# Mutations in a nanobody designed against FliT

The target is the flagellar protein FliT from Dechloromonas.

Target sequence: MAEKSLLAFFEKLQEISQTMLATREDGNWDQLELLIAARSEMIRNHQDGNYPAPSPVDRQKIRVICENIQRSDKGILEDATEWRDQIRQFILK

Starting nanobody, numbered sequentially along the chain: QVQLVESGGGLVQAGGSLRLSCAASGFTRSITIMAWYRQAPGKEREWVAAIAVVGGLTKYADSVKGRFTISRDNAKNTVYLQMNSLKPEDTAVYYCYVNNGGQYWGQGTQVTVSA

Modelled complex:
Amino acid sequence: MAEKSLLAFFEKLQEISQTMLATREDGNWDQLELLIAARSEMIRNHQDGNYPAPSPVDRQKIRVICENIQRSDKGILEDATEWRDQIRQFILK
Amino acid sequence: QVQLVESGGGLVQAGGSLRLSCAASGFTRSITIMAWYRQAPGKEREWVAAIAVVGGLTKYADSVKGRFTISRDNAKNTVYLQMNSLKPEDTAVYYCYVNNGGQYWGQGTQVTVSA
Repeated sequence: MAEKSLLAFFEKLQEISQTMLATREDGNWDQLELLIAARSEMIRNHQDGNYPAPSPVDRQKIRVICENIQRSDKGILEDATEWRDQIRQFILK
Repeated sequence: QVQLVESGGGLVQAGGSLRLSCAASGFTRSITIMAWYRQAPGKEREWVAAIAVVGGLTKYADSVKGRFTISRDNAKNTVYLQMNSLKPEDTAVYYCYVNNGGQYWGQGTQVTVSA
């Protein structure tokens, strides 16, 4: 049984975000809309969860994941700021 | 080795129902989207329905809204398409599709709807 961890959550976010980029490059706009909505819902549902504070090592990995997502989002989303605002309590400090 | 195995196709009269299944196996990366496409003779392949694995959000082509339902078994990488109120224009080969950052297609299953 995989324990619920903040790192595991962000690793799943990275997978969805990589799929969003590939889907956009393929021009599959209906799937892209679905993926954007699914990621946003995943983030909202995570905000209601209680995760243990991540270790310093995990915090570093999470920061890198978020930077990678922000970089890829600038090529996809009209307003990447909305995504950043949705998760800033997990990344920004 | 990635495999997508469709089942459930067949011949049905207009107004009838069919349920398609697609079992996905051999994926090493997490599946993100599962979907159904269809292709009628002489036409381009068209999207029918999709489900996001995380959260279960769904999206449908306008031509099938209210008649078709996509669903997924969370414990299995298996996606279903319940097709109700079938019309002759739904006649096509139906393809299972997976997106995990790469795109994967099943072999297809024939659905024939007679008047």

All structures and effects described here are computed predictions, and none rests on a binding measurement.

## Design 1: V54I

By the model's reckoning, the V54I variant binds about as well as the starting sequence, which remains the baseline. Val54 in the binder's CDR2 rests against target Ile16 and Met42. Isoleucine meets the same hydrophobic pair, so its extra carbon appears to add little.

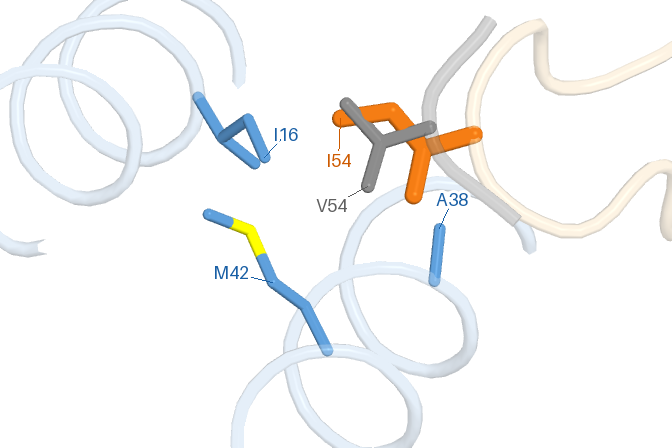
V54I beside target Ile16, Ala38 and Met42, with the old side chain in gray, the new one in orange and target residues in blue. Only one of the repeated predictions is pictured each time, with dashes for its possible hydrogen bonds; a bond that most other predictions lack is treated as absent in the text.

## Design 2: Q103R

Q103R makes the binder stickier toward the target in the prediction and becomes the baseline. Gln103 in CDR3 hydrogen-bonds to target Asp26. Arginine forms salt bridges with target Glu25 and Asp26, lies against Ala22 and hydrogen-bonds to its backbone. A long, positive side chain probably suits this acidic patch. Binder Asn99 also settles against target Thr19, while binder Tyr97 loses its hydrogen bond to target Gln31.

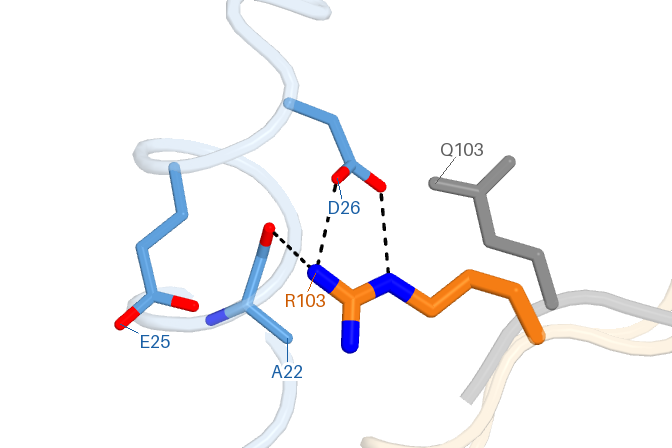
Q103R with target Ala22, Glu25 and Asp26.

## Design 3: R29N + R103T

For R29N + R103T, predicted affinity falls below the baseline, and the pair is dropped. In CDR1, Arg29 hydrogen-bonds to target Gln18, whereas asparagine finds no lasting partner. Thr103 only grazes target Asp26, giving up the arginine's salt bridges and its hold on target Ala22. Binder Thr32 and Asn99 also loosen. Both replacements are shorter and uncharged, and either could account for the decline.

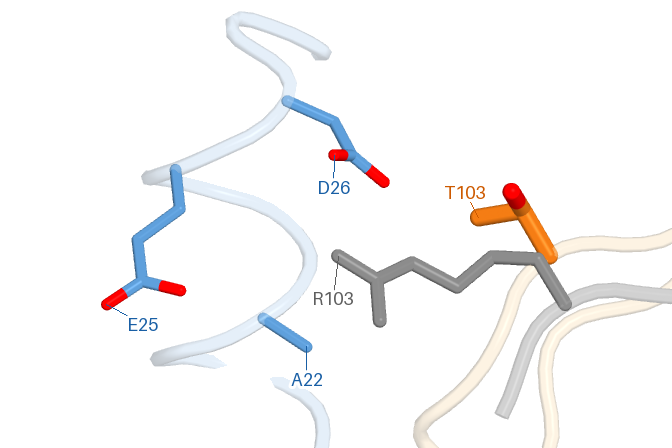
R103T with target Ala22, Glu25 and Asp26.

## Design 4: I33V + Y97F

Following I33V + Y97F, modelled binding is essentially unaltered, and the baseline stands. Valine at CDR1 position 33 keeps isoleucine's contacts with target Gln31 and Leu35 but no longer reaches Leu34. Phenylalanine at CDR3 position 97 leans on target Gln31 as tyrosine does. The hydroxyl, which already lacks a bond to the target in the baseline, seems dispensable.

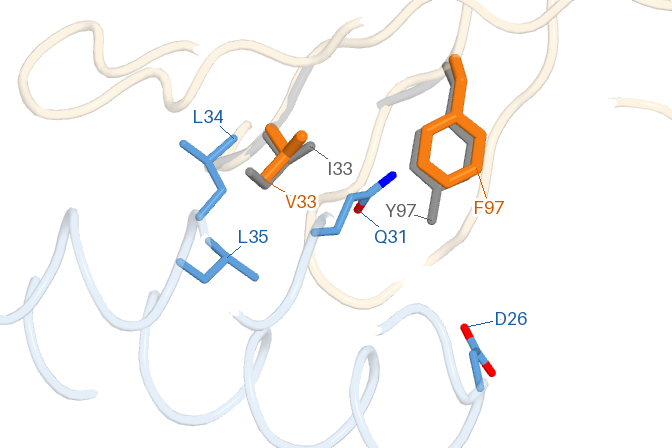
I33V and Y97F with target Asp26, Gln31, Leu34 and Leu35.

## Design 5: S30N + N99R

For the S30N + N99R variant, binding is expected to deteriorate, so neither mutation is kept. Asn30 in CDR1 preserves serine's hydrogen bond to target Glu15 and adds packing there. Arg99 in CDR3 gains a salt bridge with target Asp26 but sacrifices asparagine's hydrogen bonds to target Thr23 and Gln31. Binder Arg103 also lets go of target Ala22. The two arginines may crowd each other around the same aspartate, although N99R is not tested alone.

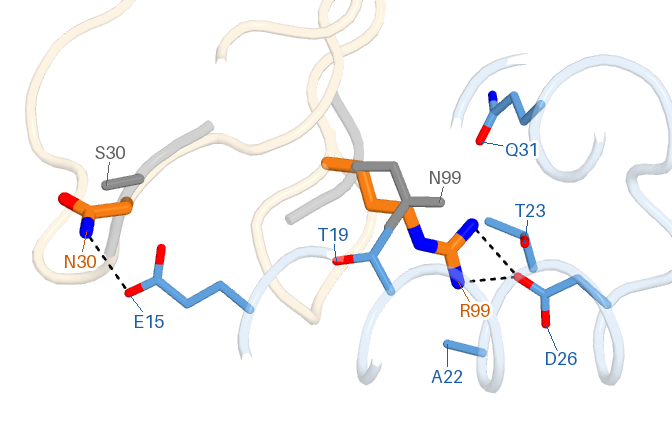
N99R and S30N with target Glu15, Thr19, Thr23, Asp26 and Gln31.

## Design 6: K59D + N99F

The model rates K59D + N99F a much weaker binder than the baseline, and it is discarded. No reliable complex emerges, so only the old contacts can inform an explanation. Lys59 in CDR2 forms salt bridges with target Asp30 and Glu33, which an aspartate would probably repel. Phenylalanine at 99 would put a bulky ring where asparagine hydrogen-bonds to target Thr23 and Gln31. Either mutation could be responsible.

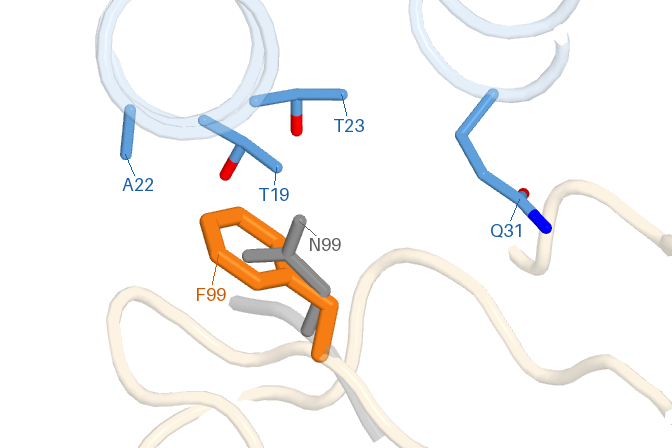
N99F with target Thr19, Ala22, Thr23 and Gln31.

## Design 7: S30T + I33G

S30T + I33G leaves the binder far less sticky in the prediction and is not carried forward. The model cannot place this variant on the target with confidence. Threonine retains a hydroxyl like the one Ser30 offers target Glu15. Glycine, however, removes the side chain that covers target Gln31, Leu34 and Leu35, and may make CDR1 more flexible. I33G is the likelier cause, though the pairing leaves this unproven.

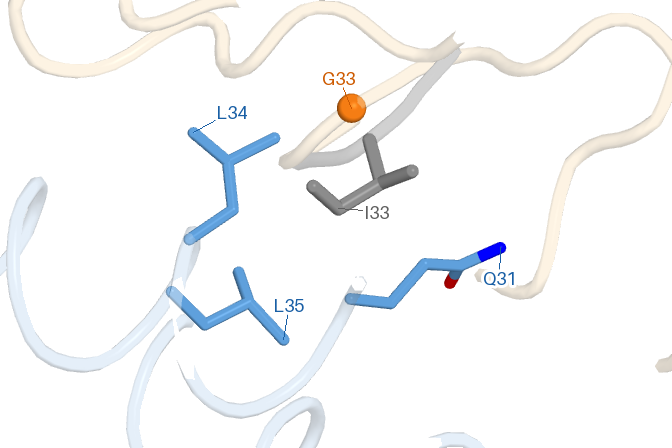
I33G laid onto the baseline pose, with target Gln31, Leu34 and Leu35.

## Design 8: R29W + Y97I

With R29W + Y97I, computed affinity is diminished, and the baseline stays. Trp29 fails to replace arginine's hydrogen bond to target Gln18, and Ile97 loses the aromatic ring's contact with target Gln31. Binder Asn99 and Arg103 also slip away from target Thr19 and Ala22, respectively. The ring at 97 may help position CDR3, but its removal cannot be separated from the loss of Arg29.

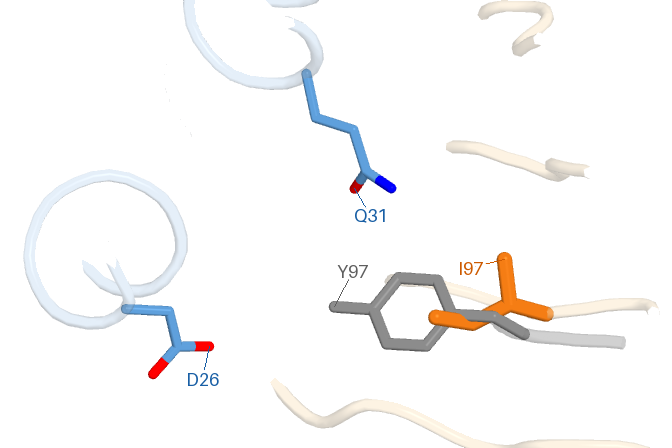
Y97I with target Asp26 and Gln31.

## Design 9: N99G + R103N

After N99G + R103N, predicted binding is about the same, and the baseline is retained. Gly99 gives up the hydrogen bonds to target Thr23 and Gln31, while Asn103 forfeits the salt bridges and merely brushes target Ala22 and Asp26. Binder Ile33 and Tyr37 also lose contacts, and the only gain is binder Thr32 against target Glu15. The contacts do not explain the tie, which suggests that neither Asn99 nor Arg103 is indispensable.

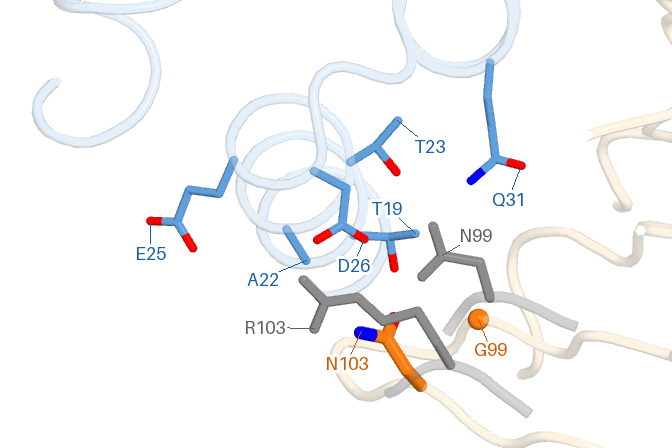
R103N and N99G with target Thr19, Ala22, Thr23, Glu25, Asp26 and Gln31.

## Design 10: R103I

For R103I, binding is predicted to weaken, and arginine stays. Isoleucine touches target Asp26 but can neither pair with the charges of Glu25 and Asp26 nor donate a side-chain hydrogen bond to Ala22. Farther away, binder Lys59 loses its salt bridge to target Asp30, and binder Thr32 and Ile33 shed hydrophobic contacts. A nonpolar side chain seems poorly matched to this acidic patch.

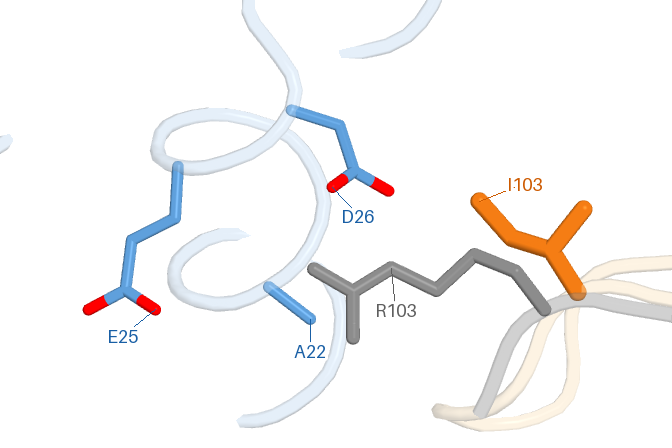
R103I with target Ala22, Glu25 and Asp26.

## Design 11: S30Y

By the model's estimate, S30Y is as good a binder as the baseline and does not replace it. Tyrosine loses serine's hydrogen bond to target Glu15 and hardly meets that residue. The neighbouring binder Arg29 forms a salt bridge with it instead, which may offset the loss.

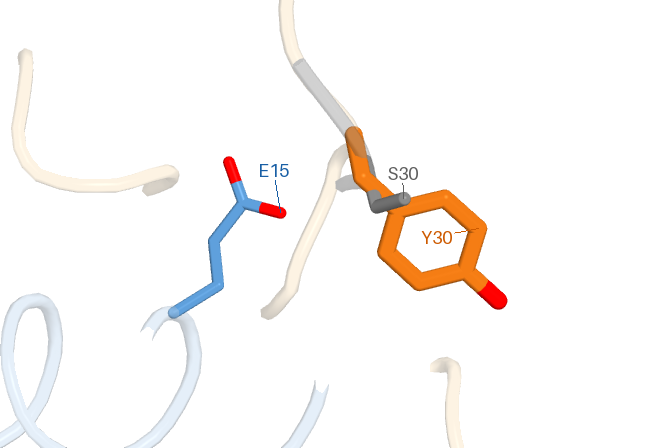
S30Y with target Glu15.

## Design 12: V54W

V54W renders the binder no more or less sticky in the prediction and is set aside. Tryptophan keeps valine's contact with target Ile16 but exchanges target Met42 for Lys12. Binder Leu57 gains contact with target Glu41, while framework Tyr37 loses its hydrogen bond to target Gln31. Position 54 appears to have room for a large ring, but size alone brings no benefit.

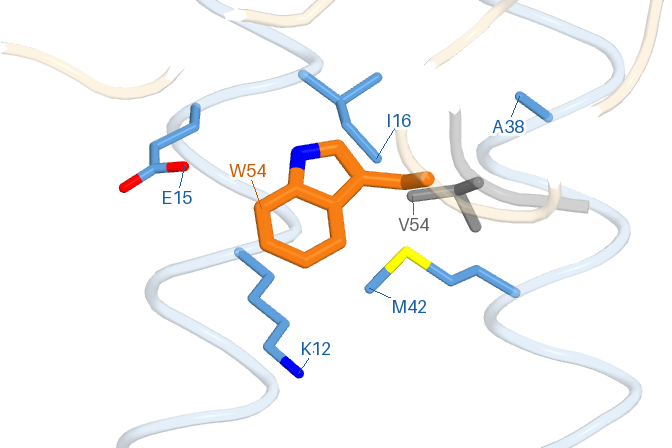
V54W with target Lys12, Glu15, Ile16, Ala38 and Met42.

## Design 13: N100D

For N100D, modelled affinity drops sharply, and the baseline is unchanged. Asn100 in CDR3 only skims target Thr19, and aspartate makes no persistent contact. Elsewhere, binder Tyr37 and Asn99 lose hydrogen bonds to target Asn28 and Gln31, respectively, and binder Thr32 leaves target Ile16, while binder Leu57 and Arg103 gain some packing. The direct contacts cannot explain so large an effect. The new negative charge may be unfavorable near this acidic face, or it may disturb the loop.

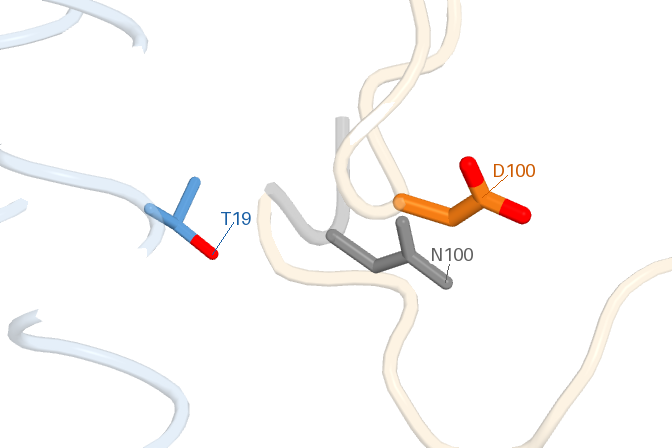
N100D with target Thr19.

## Design 14: T32I + V54Y

Following T32I + V54Y, predicted binding is enhanced, and both mutations enter the baseline. In CDR1, Ile32 gives up threonine's hydrogen bond to target Thr19 but keeps the packing against Ile16 and Thr19 and extends it to Glu15. Tyr54 leaves target Ile16, lies along Glu41, Met42 and His46, and hydrogen-bonds to Asn45. Isoleucine plausibly buries more nonpolar surface, while tyrosine combines a ring with a polar tip. Their separate contributions are unknown.

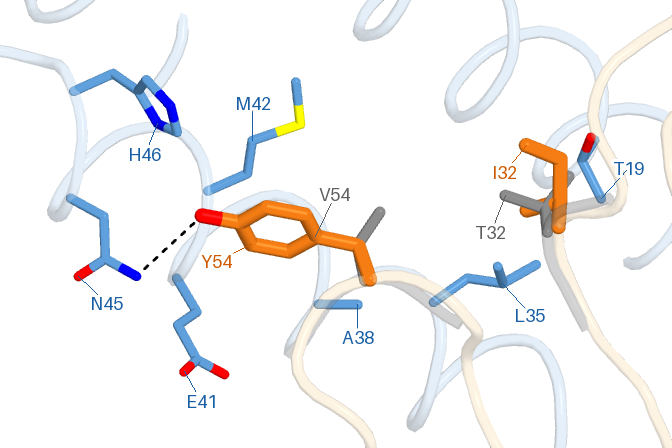
T32I and V54Y with target Thr19, Leu35, Glu41, Met42, Asn45 and His46.

## Design 15: M34E + G55L

For the M34E + G55L variant, binding is expected to improve, and it becomes the baseline. Neither methionine nor glutamate at CDR1 position 34 engages the target consistently. In CDR2, Gly55 has no regular partner, whereas leucine rests against target Glu41, probably along its aliphatic stem. Binder Leu57 also gains contact with target Leu34. The new packing points to G55L, but an indirect effect of M34E cannot be excluded.

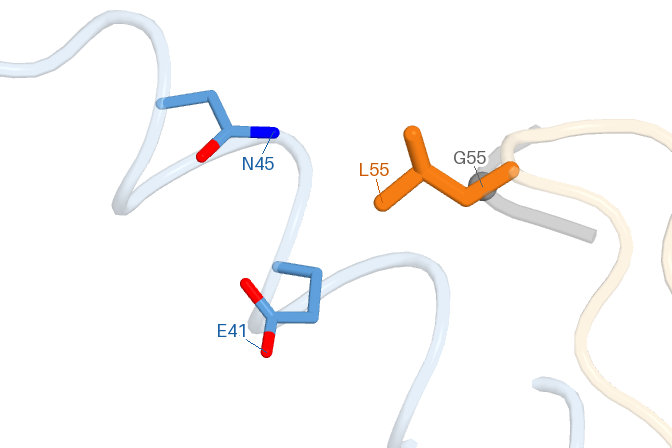
G55L with target Glu41 and Asn45.

## Design 16: L55E + G102N

The model judges L55E + G102N about equal to the baseline, which is kept. Glu55 retains the contact with target Glu41, adds Ala38 and Met42, and hydrogen-bonds to Asn45. In exchange, binder Tyr54 loses target Glu41 and Asn45 and turns toward Lys12, and binder Leu57 leaves target Leu34. Positions 54 and 55 seem to trade partners without net gain. CDR3 position 102 stays clear of the target as either glycine or asparagine.

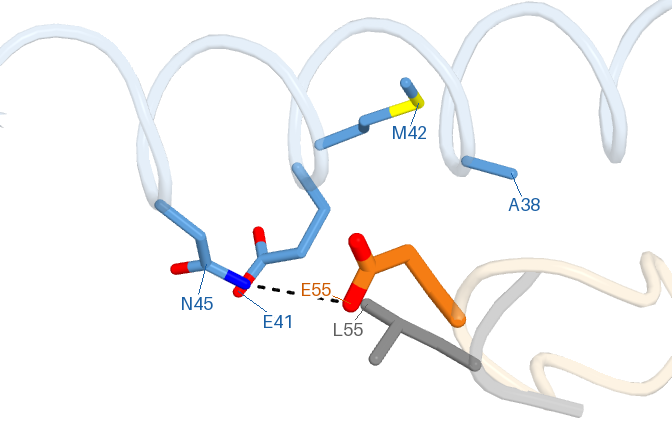
L55E with target Ala38, Glu41, Met42 and Asn45.

## Design 17: A50K

A50K makes the binder much less sticky in the prediction and is not adopted. Ala50 in CDR2 lightly touches target Gln31 and Leu34, and with lysine no dependable binding pose is found. A long, charged side chain probably cannot fit this close approach, despite the nearby target Asp30.

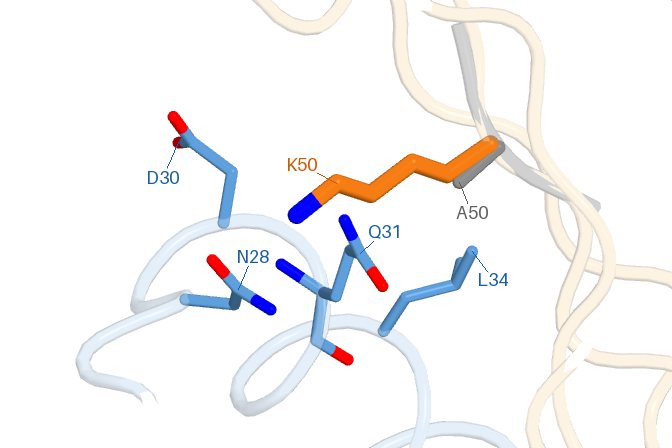
A50K laid onto the baseline pose, with target Asn28, Asp30, Gln31 and Leu34.

## The resulting binder

The best design overall is design 15, which carries T32I + M34E + V54Y + G55L + Q103R. It is predicted to bind far better than the starting nanobody, with a confidently modelled interface.

Final sequence: QVQLVESGGGLVQAGGSLRLSCAASGFTRSIIIEAWYRQAPGKEREWVAAIAVYLGLTKYADSVKGRFTISRDNAKNTVYLQMNSLKPEDTAVYYCYVNNGGRYWGQGTQVTVSA

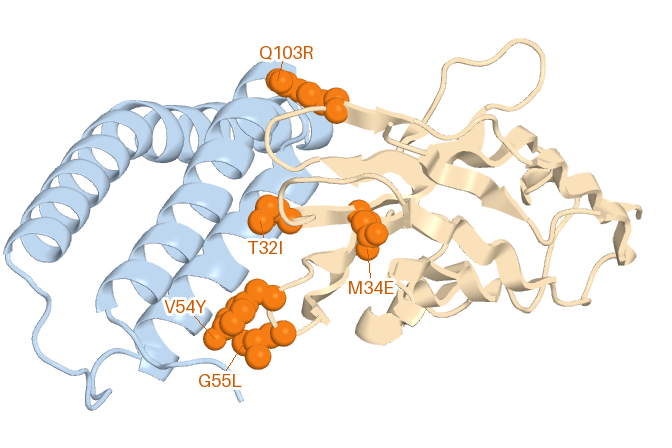
The final complex, with the target in pale blue, the binder in pale orange and side chains that differ from the start as orange spheres.

## What FliT asks of a binder

The predictions favor nonpolar side chains against the target's helices. Binder Ile32 covers target Glu15, Ile16 and Thr19, and binder Ile33 covers target Gln31 and Leu35, where valine also serves. Binder Trp47, Ala52 and Leu57 extend this surface across target Asp30, Gln31, Leu34, Ala37 and Ala38. Toward target Glu41, Met42 and Asn45, the favored design has tyrosine at 54 and a long side chain at 55, each introduced alongside another mutation.

Positive charge is favored where it reaches acidic pairs: binder Arg103 at target Glu25 and Asp26, the only gain traced to a single mutation, and binder Lys59 at target Asp30 and Glu33. Binder Arg29, Ser30, Tyr37 and Asn99 supply hydrogen bonds to target Gln18, Glu15, Gln31 and Thr23, respectively, although those from positions 30, 37 and 99 can be lost without a predicted penalty.

The clearest things to avoid are lysine at binder position 50, aspartate at 100 and isoleucine at 103. Evidence from paired mutations also argues, less firmly, against glycine at 33, aspartate at 59, bulky residues at 99, and losing Arg29 or the aromatic ring at 97. Although this face of FliT is acidic, the predictions favor added positive charge only where it fits without displacing its neighbours.